The starting design is a 68-residue, three-helix minibinder set against a bacterial death domain-containing protein. Its first helix lies along the target, and its third helix supports one end of that contact.

Target sequence: MCRKISLIVFCVLLLNGQENRIFWDGREWNKIRKNANYDNSIEHKIKSTYINGVLDGRLYGYLRTWSKNATLANEVFGESVDYLSVREIINNLNYFYEDPLNSYIPIPTAIIIANLYGQRVPIDIIEKYTQDSRDWVNTLVLELDTLDYSRLIEEKYLKNNKTD

Starting binder sequence: NEVEDMVRPIVKRIIRLLKDEYLDAIDSGELPESDRLSDEDWQRAYDDLFDYLLENIDADRIREFFRQ

Structure prediction before any mutation:
Amino acid sequence: MCRKISLIVFCVLLLNGQENRIFWDGREWNKIRKNANYDNSIEHKIKSTYINGVLDGRLYGYLRTWSKNATLANEVFGESVDYLSVREIINNLNYFYEDPLNSYIPIPTAIIIANLYGQRVPIDIIEKYTQDSRDWVNTLVLELDTLDYSRLIEEKYLKNNKTD
Amino acid sequence: NEVEDMVRPIVKRIIRLLKDEYLDAIDSGELPESDRLSDEDWQRAYDDLFDYLLENIDADRIREFFRQ
């Protein structure tokens, strides 16, 4: 009886995790070939465009932070200093997302992991970072599932109406 | 040095973009395979660009532009 209940909860958590995504993750990454109609050139262009957008966003965020606090910028974006070409990042993400345990890890996080491999960080450290990433994603999904978003929105709405 | 730290990711981003364009040109046949650059060649390109930008960049203007 407890085993069936636990299995049902586990299956529901897996299905519902997709609906509360904030970032593109391995599920979006693995769909790109289908979205490109299985055209290798279009698939590569889409993946390259997305990665370049992430890298541009990180550089922009770094420079904006650096302009206000250089020490903080280096602390927050230090691991984002890139060792890999976009082509190399794409190859690493293709391999990374073949593992279904990684499917919910956001693509920006996966790029950091790819850079750690490029920096030849010891594999045990990378594996721990990857597991920590799975754990925080799972924790976020569980928190979102235990929060009744409809009720929270209604409570905030009612609170604003009372103060009006 | 704050300025050196700021220039480094800019140069790495530029070199990454150039490396991808260069490798694409070799793969497409626009450039011959004999023109393929070694890791040492790319490091030299990085070092040269880093020195050029560090000497010529206006860090105060960069800081003001991105402070928004």

Binder Met6, Ile10 and Phe66 gather around target Leu63, in a hydrophobic patch that includes Tyr60, Tyr62 and Trp66. Midway along helix 1, binder Arg13 pairs with target Asp56. Farther on, binder Arg16 and Asp20 meet the target stretch from Asp82 to Arg87, and binder Asp24 and Asp27 form salt bridges with that Arg87. All structures here, and every verdict on whether binding improves, weakens or holds, are computed rather than measured. Each round starts from the incumbent, the best design so far.

## Round 1

Met6Trp/Arg16Tyr/Asp27Trp/Arg63Met spans the interface. Binder Met6 rests on target Leu63 and Trp66, Arg16 pairs with target Asp82, Asp27 pairs with target Arg87, and Arg63 lies against target Trp66 and Ser67.

Given these substitutions, predicted binding drops. The variant cannot be placed reliably, so its contacts are unknown. Added aromatic bulk and the removal of salt bridges are both plausible costs.

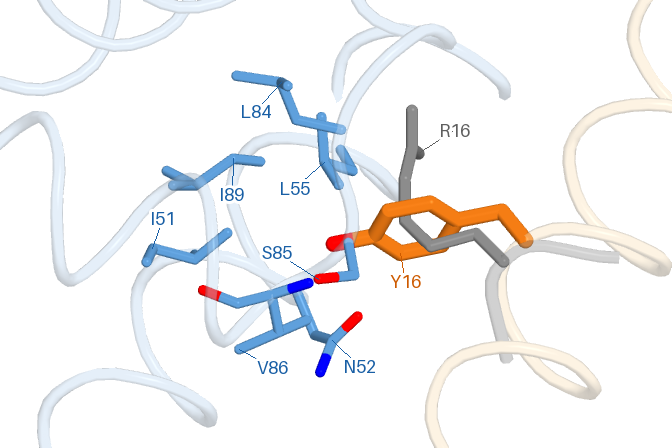
Binder Arg16Tyr, with the old side chain gray, the new one orange, and target residues including Leu55, Leu84 and Val86 blue. In every panel, a dashed line is a polar contact in that particular model; only those that persist from model to model count as bonds in the text.

## Round 2

In Val3Leu/Leu17Ile/Arg63Asn/Phe66Ile, binder Val3 and Leu17 only graze target Trp66 and Asn52, respectively. Binder Arg63 hydrogen-bonds to the backbone of target Trp66, and Phe66 sits on target Tyr60 and Leu63.

The modelled interaction is undermined, and no dependable binding geometry emerges. The shorter side chains on helix 3 may cover the hydrophobic patch less well.

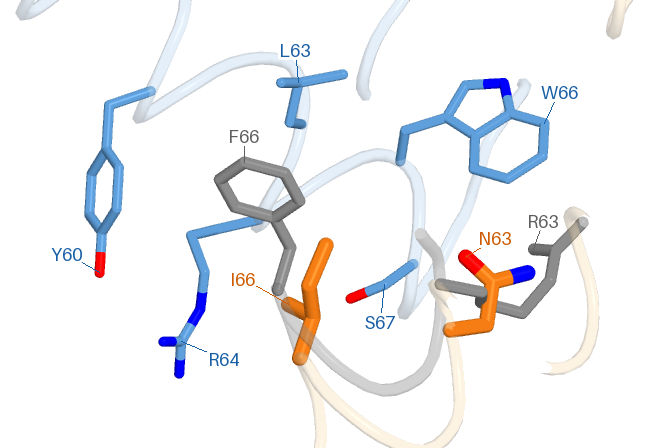
Binder Phe66Ile and Arg63Asn beside target Tyr60, Leu63, Trp66 and Ser67.

## Round 3

Glu2Asp/Ala59Leu/Phe66Asn alters binder Glu2, which contacts target Trp66 and Ala70, Ala59, which brushes target Trp66, and Phe66, which covers target Tyr60 and Leu63.

Against the incumbent, the computed outcome is a loss. The new contacts are uncertain, but a small polar asparagine seems a poor replacement for a ring on a nonpolar surface.

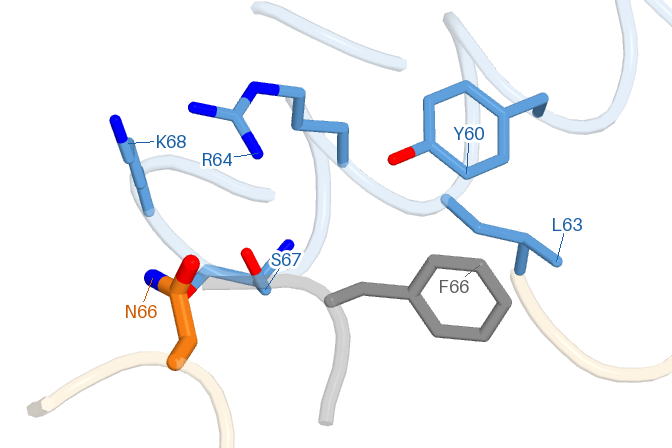
Binder Phe66Asn, with the variant laid onto the earlier design's pose, near target Tyr60, Leu63 and Arg64.

## Round 4

Arg63Ser/Arg67Met replaces two arginines of helix 3. Binder Arg63 lies along target Trp66 and Ser67, while Arg67 hydrogen-bonds to target Ser67 and touches Lys68.

This binder is expected to hold the target less avidly than the incumbent. Its position is unresolved. Every variant so far that replaces binder Arg63 has lost ground, which hints that its long side chain matters, though it never changes alone.

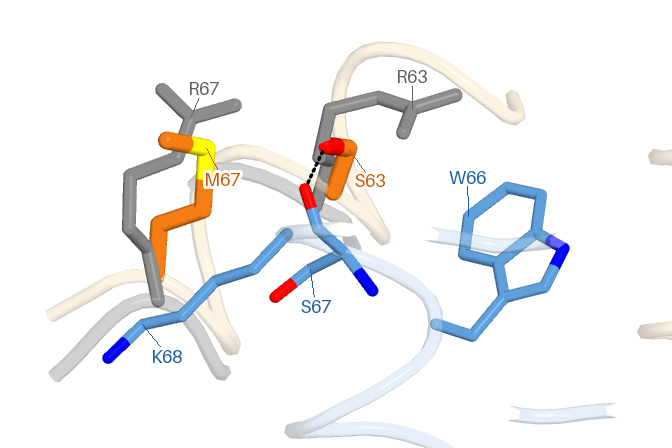
Binder Arg63Ser and Arg67Met with target Trp66, Ser67 and Lys68.

## Round 5

Glu2Pro/Pro9Gln changes the start of helix 1. Binder Glu2 touches target Ala70 and makes a backbone hydrogen bond to target Trp66, and Pro9 leans on target Tyr62.

Predicted binding stays level, and the starting design remains the incumbent. Binder Pro2 keeps the backbone bond but leaves target Ala70, and Gln9 still meets target Tyr62. Shifts elsewhere may cancel out: binder Met6 gains target Tyr62 and binder Tyr46 gains target Tyr83, while binder Asp5 and Arg63 lose hydrogen bonds and Lys12 leaves target Val81.

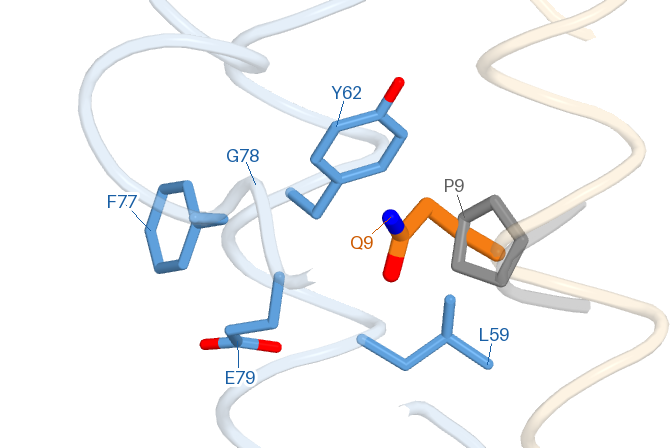
Binder Pro9Gln among target Leu59, Tyr62, Phe77 and Glu79.

## Round 6

Met6Phe/Lys12Arg/Leu17Arg runs along helix 1, where Met6 contacts target Leu63 and Trp66, Lys12 rests on target Val81, and Leu17 just reaches target Asn52.

With these substitutions, the computed interaction is weakened. No trustworthy pose shows why. One possibility is that a rigid ring fits binder position 6 less well than flexible methionine does.

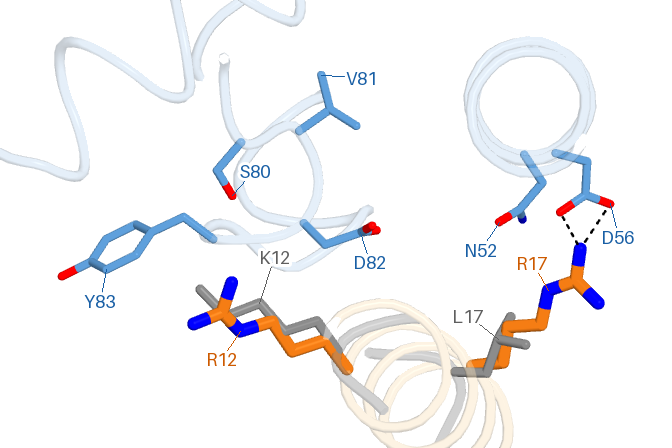
Binder Lys12Arg and Leu17Arg near target Asn52, Asp56, Val81 and Asp82.

## Round 7

Met6Phe/Ile10Leu exchanges two binder residues that share target Leu63, with Met6 also touching target Trp66.

The predicted result, relative to the incumbent, is a loss, and the binder's placement is again unclear. Both substitutions stay hydrophobic, so this patch probably selects for shape as well as nonpolar character.

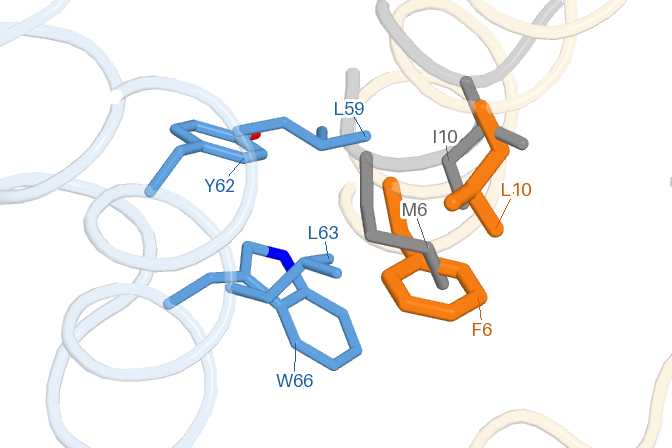
Binder Met6Phe and Ile10Leu with target Leu59, Tyr62, Leu63 and Trp66.

## Round 8

Leu17Tyr/Arg63Glu changes binder Leu17, at the fringe of target Asn52, and binder Arg63, which lies on target Trp66 and Ser67.

The variant is predicted to bind less avidly than the incumbent. No contacts can be assigned with confidence. Glutamate both shortens binder position 63 and reverses its charge, and the result fits a preference for arginine there, although the tyrosine may contribute.

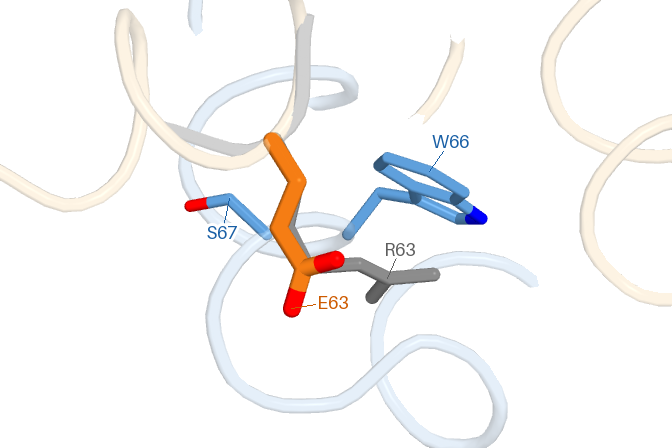
Binder Arg63Glu next to target Trp66 and Ser67.

## Round 9

Glu2Pro/Arg16Gln revisits binder Glu2, beside target Trp66 and Ala70. Binder Arg16 lies across target Leu55, Ser85 and Val86, pairs with target Asp82, and hydrogen-bonds to the backbone of target Leu84.

Given this pair, predicted binding rises, and the variant becomes the incumbent. Binder Pro2 and Gln16 keep only the hydrogen bonds to target Trp66 and Leu84. Binder Tyr46 picks up target Tyr83, and Arg63 loses its bond to target Trp66.

The contacts do not readily explain the gain. Glutamine may sit more easily against the target loop, and proline often suits a helix's first turn, but neither is tested alone.

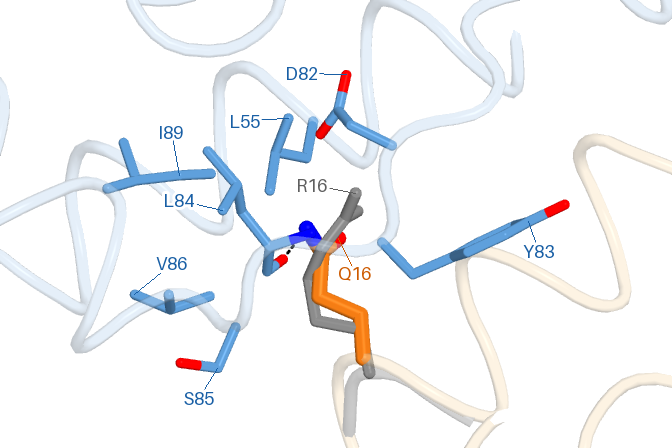
Binder Arg16Gln beside target Leu55, Asp82, Leu84 and Val86.

## Round 10

Pro9Gln/Leu17Arg/Ile62Val involves helices 1 and 3. In the incumbent, Pro9 rests on target Leu59 and Tyr62, while Leu17 and Ile62 make only glancing contact with target Asn52 and Trp66, respectively.

The modelled interaction is reinforced, and all three substitutions are carried forward. Binder Gln9 touches target Tyr62 and Glu79, Arg17 forms a salt bridge with target Asp56, and Val62 settles against target Trp66. The added charge pairing and closer fit plausibly outweigh the backbone hydrogen bonds lost by binder Asp5 and Arg67. Leu17Arg was also in the losing set of round 6, so a poor combination need not condemn each member.

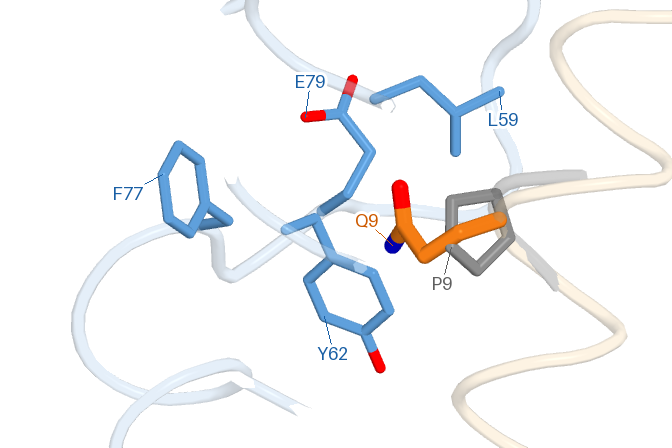
Binder Pro9Gln with target Leu59, Tyr62, Phe77 and Glu79.

## Round 11

In Lys19Arg/Asp27Tyr/Pro32Ser/Leu37Pro, binder Lys19 starts out touching target Ser85 and pairing with target Glu88, while Asp27 pairs with target Arg87. Binder loop residues Pro32 and Leu37 have no lasting contact with the target.

Compared with the incumbent, the computed outcome is a gain, and all four are kept. Binder Arg19 retains the salt bridge and adds a hydrogen bond to the backbone of target Tyr83, and Tyr27 lies against target Arg87. Binder Gln16 now also reaches target Val81 and Asp82, though Arg13 loses its bond to the backbone of target Asn52. A fuller grip on the target loop may be responsible, but the binder's own loop changes could also help.

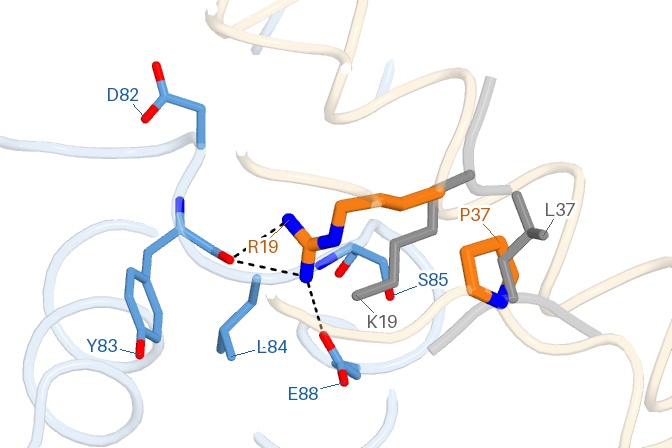
Binder Lys19Arg and Leu37Pro, with target Asp82, Tyr83, Ser85 and Glu88.

## Round 12

Tyr52Asp/Glu55Lys changes two residues on binder helix 2, neither in steady contact with the target.

This binder is expected to bind more avidly than the incumbent, and it takes over. The new residues also stay clear of the target, so contacts do not explain the improvement. An effect on the binder's fold or charge distribution is possible.

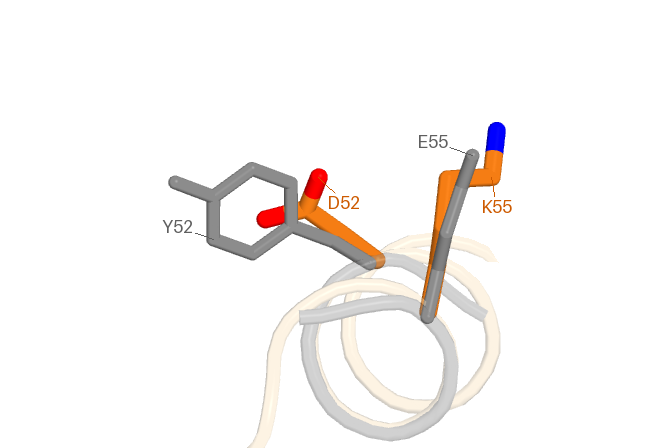
Binder Tyr52Asp and Glu55Lys, with no target residue close enough to draw.

## Round 13

Phe50Tyr/Leu53Phe also falls on binder helix 2, at positions that do not engage the target.

Predicted binding holds level, and the pair is not adopted. Neither new ring finds a target partner, and the binder appears to tolerate the added bulk.

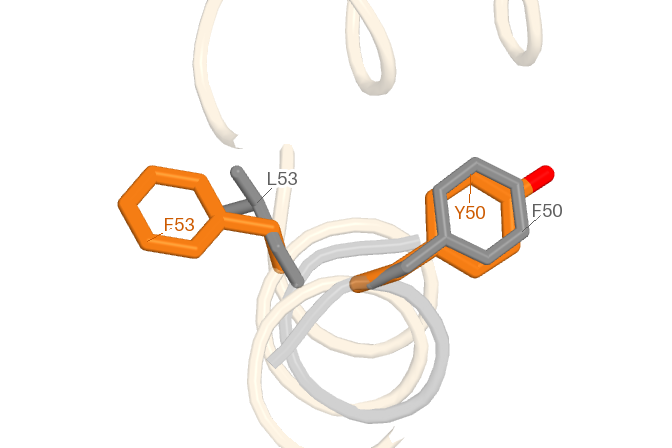
Binder Phe50Tyr and Leu53Phe, with no target residue within drawing range.

## Round 14

Met6Ile/Arg13Lys/Arg19Met/Phe66Tyr changes four interface residues. Binder Met6 now touches target Tyr62, Leu63 and Trp66, and Phe66 touches target Tyr60, Leu63 and Arg64. Binder Arg13 bonds to target Asn52 and Asp56 while lying over Leu55 and Leu59, and Arg19 holds target Tyr83 and Glu88.

The predicted interaction is severely undermined, leaving no reliable pose. Methionine cannot form a salt bridge, lysine offers less hydrogen bonding than arginine, and the other two substitutions reshape the hydrophobic contact. Any of these could contribute.

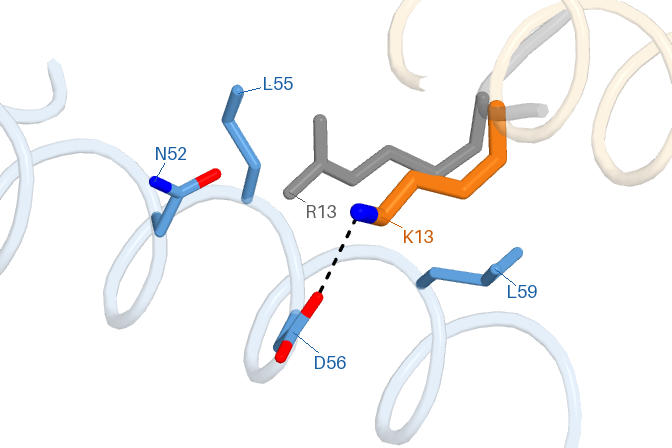
Binder Arg13Lys among target Asn52, Leu55, Asp56 and Leu59.

## Round 15

Asp41Tyr/Phe50Tyr places tyrosines at two binder helix 2 positions with no regular target partner.

Against the incumbent, the computed outcome is a wash, and neither is retained. Both tyrosines remain off the interface, which probably accounts for the lack of effect.

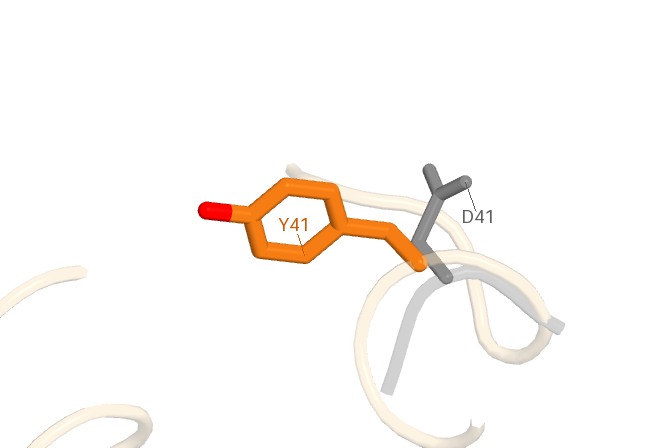
Binder Asp41Tyr, with no target residue near enough to show.

## Round 16

Asn1Asp/Leu18Arg alters the binder's first residue and a helix 1 leucine, neither of which holds a contact with the target.

The variant is expected to bind about as avidly as the incumbent, which stays. The new charges find no target partners. Binder Gln68 loses its backbone hydrogen bond to target Arg64, apparently at little cost.

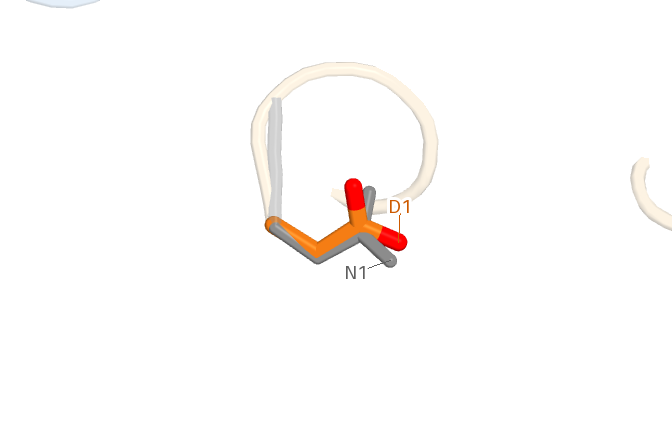
Binder Asn1Asp, with no target residue close enough to appear.

## Round 17

Met6Arg/Lys12Ser replaces binder Met6, nestled among target Tyr62, Leu63 and Trp66, and binder Lys12, which now rests on target Asp82.

Predicted binding drops sharply, and the complex cannot be modelled with confidence. Putting a charge into the hydrophobic patch is a likely cause, in keeping with the other losses involving binder Met6, though the serine's share is unknown.

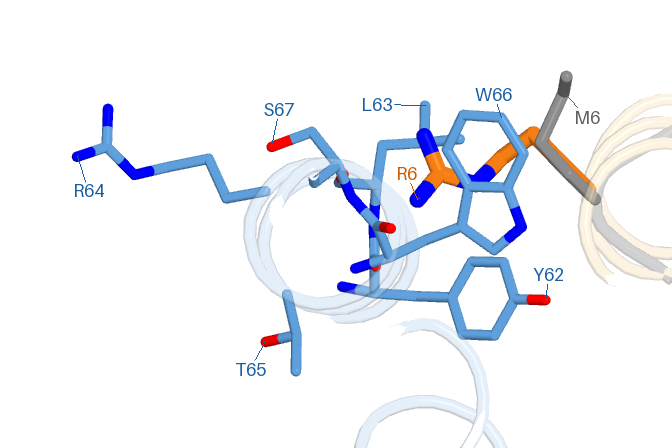
Binder Met6Arg, with the variant laid onto the earlier design's pose, beside target Tyr62, Leu63 and Trp66.

## Round 18

Pro2Glu/Asp5Ser/Gln16Arg/Asp35Gly includes two returns to starting residues. Binder Pro2 hydrogen-bonds to target Trp66, Asp5 to target Asn74, and Gln16 to the backbone of target Val81 and Leu84. Binder Asp35 sits in a loop off the interface.

Together, these substitutions greatly weaken the modelled interaction. Binder Glu2 regains target Ala70, and Ser5 trades target Asn74 for a backbone bond to target Tyr62. Binder Arg16 keeps target Leu84 and touches Leu55 and Ser85, but gives up target Val81 and Asp82.

New hydrogen bonds appear elsewhere, including binder Asp24 to target His44, so contacts explain the loss only partly. Undoing round 9 may be costly, as may the serine or a more flexible binder loop.

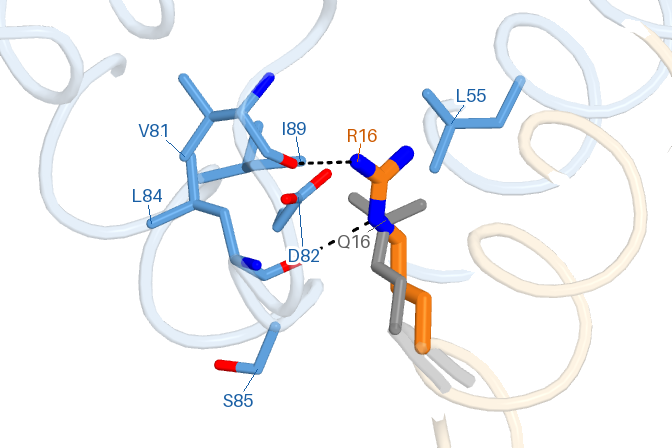
Binder Gln16Arg with target Leu55, Val81, Asp82 and Leu84.

## Round 19

Asp20Phe/Tyr27Leu changes the far end of helix 1. Binder Asp20 hydrogen-bonds to the backbone of target Val86 and Arg87, and Tyr27 lies against target Arg87.

Relative to the incumbent, the predicted outcome is a large loss. Binder Phe20 touches target Ser48 and Val86 without those hydrogen bonds, Leu27 has no steady partner, and Arg19 lets go of target Tyr83 and Glu88. Aspartate probably caps the start of a target helix by accepting bonds from exposed backbone amides, which phenylalanine cannot do. Losing the tyrosine may add to the cost.

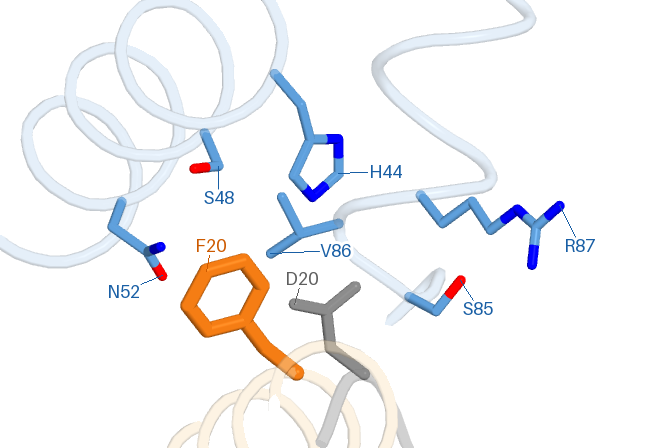
Binder Asp20Phe near target Ser48, Ser85, Val86 and Arg87.

## The resulting design

The best design is the incumbent from round 12, which is predicted to bind far better than the start and has a confidently modelled interface. It carries Glu2Pro/Arg16Gln, Pro9Gln/Leu17Arg/Ile62Val, Lys19Arg/Asp27Tyr/Pro32Ser/Leu37Pro and Tyr52Asp/Glu55Lys.

Final binder sequence: NPVEDMVRQIVKRIIQRLRDEYLDAIYSGELSESDRPSDEDWQRAYDDLFDDLLKNIDADRVREFFRQ

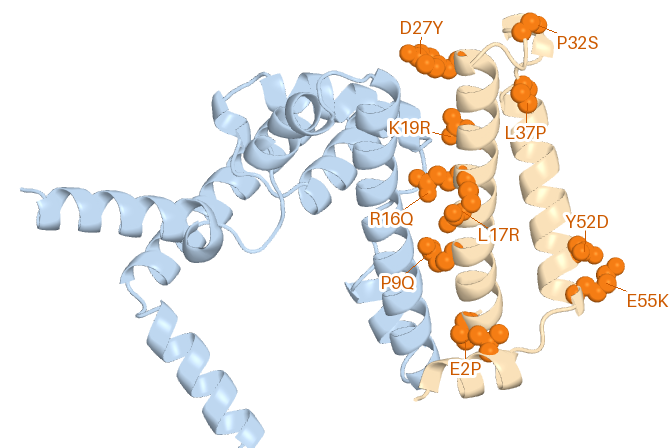
The whole final complex, with the target pale blue, the binder pale orange, and side chains that differ from the start as orange spheres.

Because substitutions always come in groups, preferences at single positions are inferences. On the target's hydrophobic patch around Leu63 and Trp66, the predictions favor flexible Met6, aliphatic Ile10 and Val62, aromatic Phe66 and long Arg63 on the binder. At the center, they favor binder Arg13 and Arg17 facing target Asp56. Along the target stretch from Val81 to Glu88, they favor polar side chains that bond to backbone, namely binder Gln16, Arg19 and Asp20, with binder Leu23, Asp24 and Tyr27 surrounding target Arg87.

Binder helix 2 appears to have the most room for variation. The predictions argue against replacing binder Met6, Arg63 or Phe66, since every variant that does so fares worse, even with chemically similar residues. They also argue against bringing charge to binder position 6, or trading the polar groups at binder positions 19 and 20 for hydrophobic ones.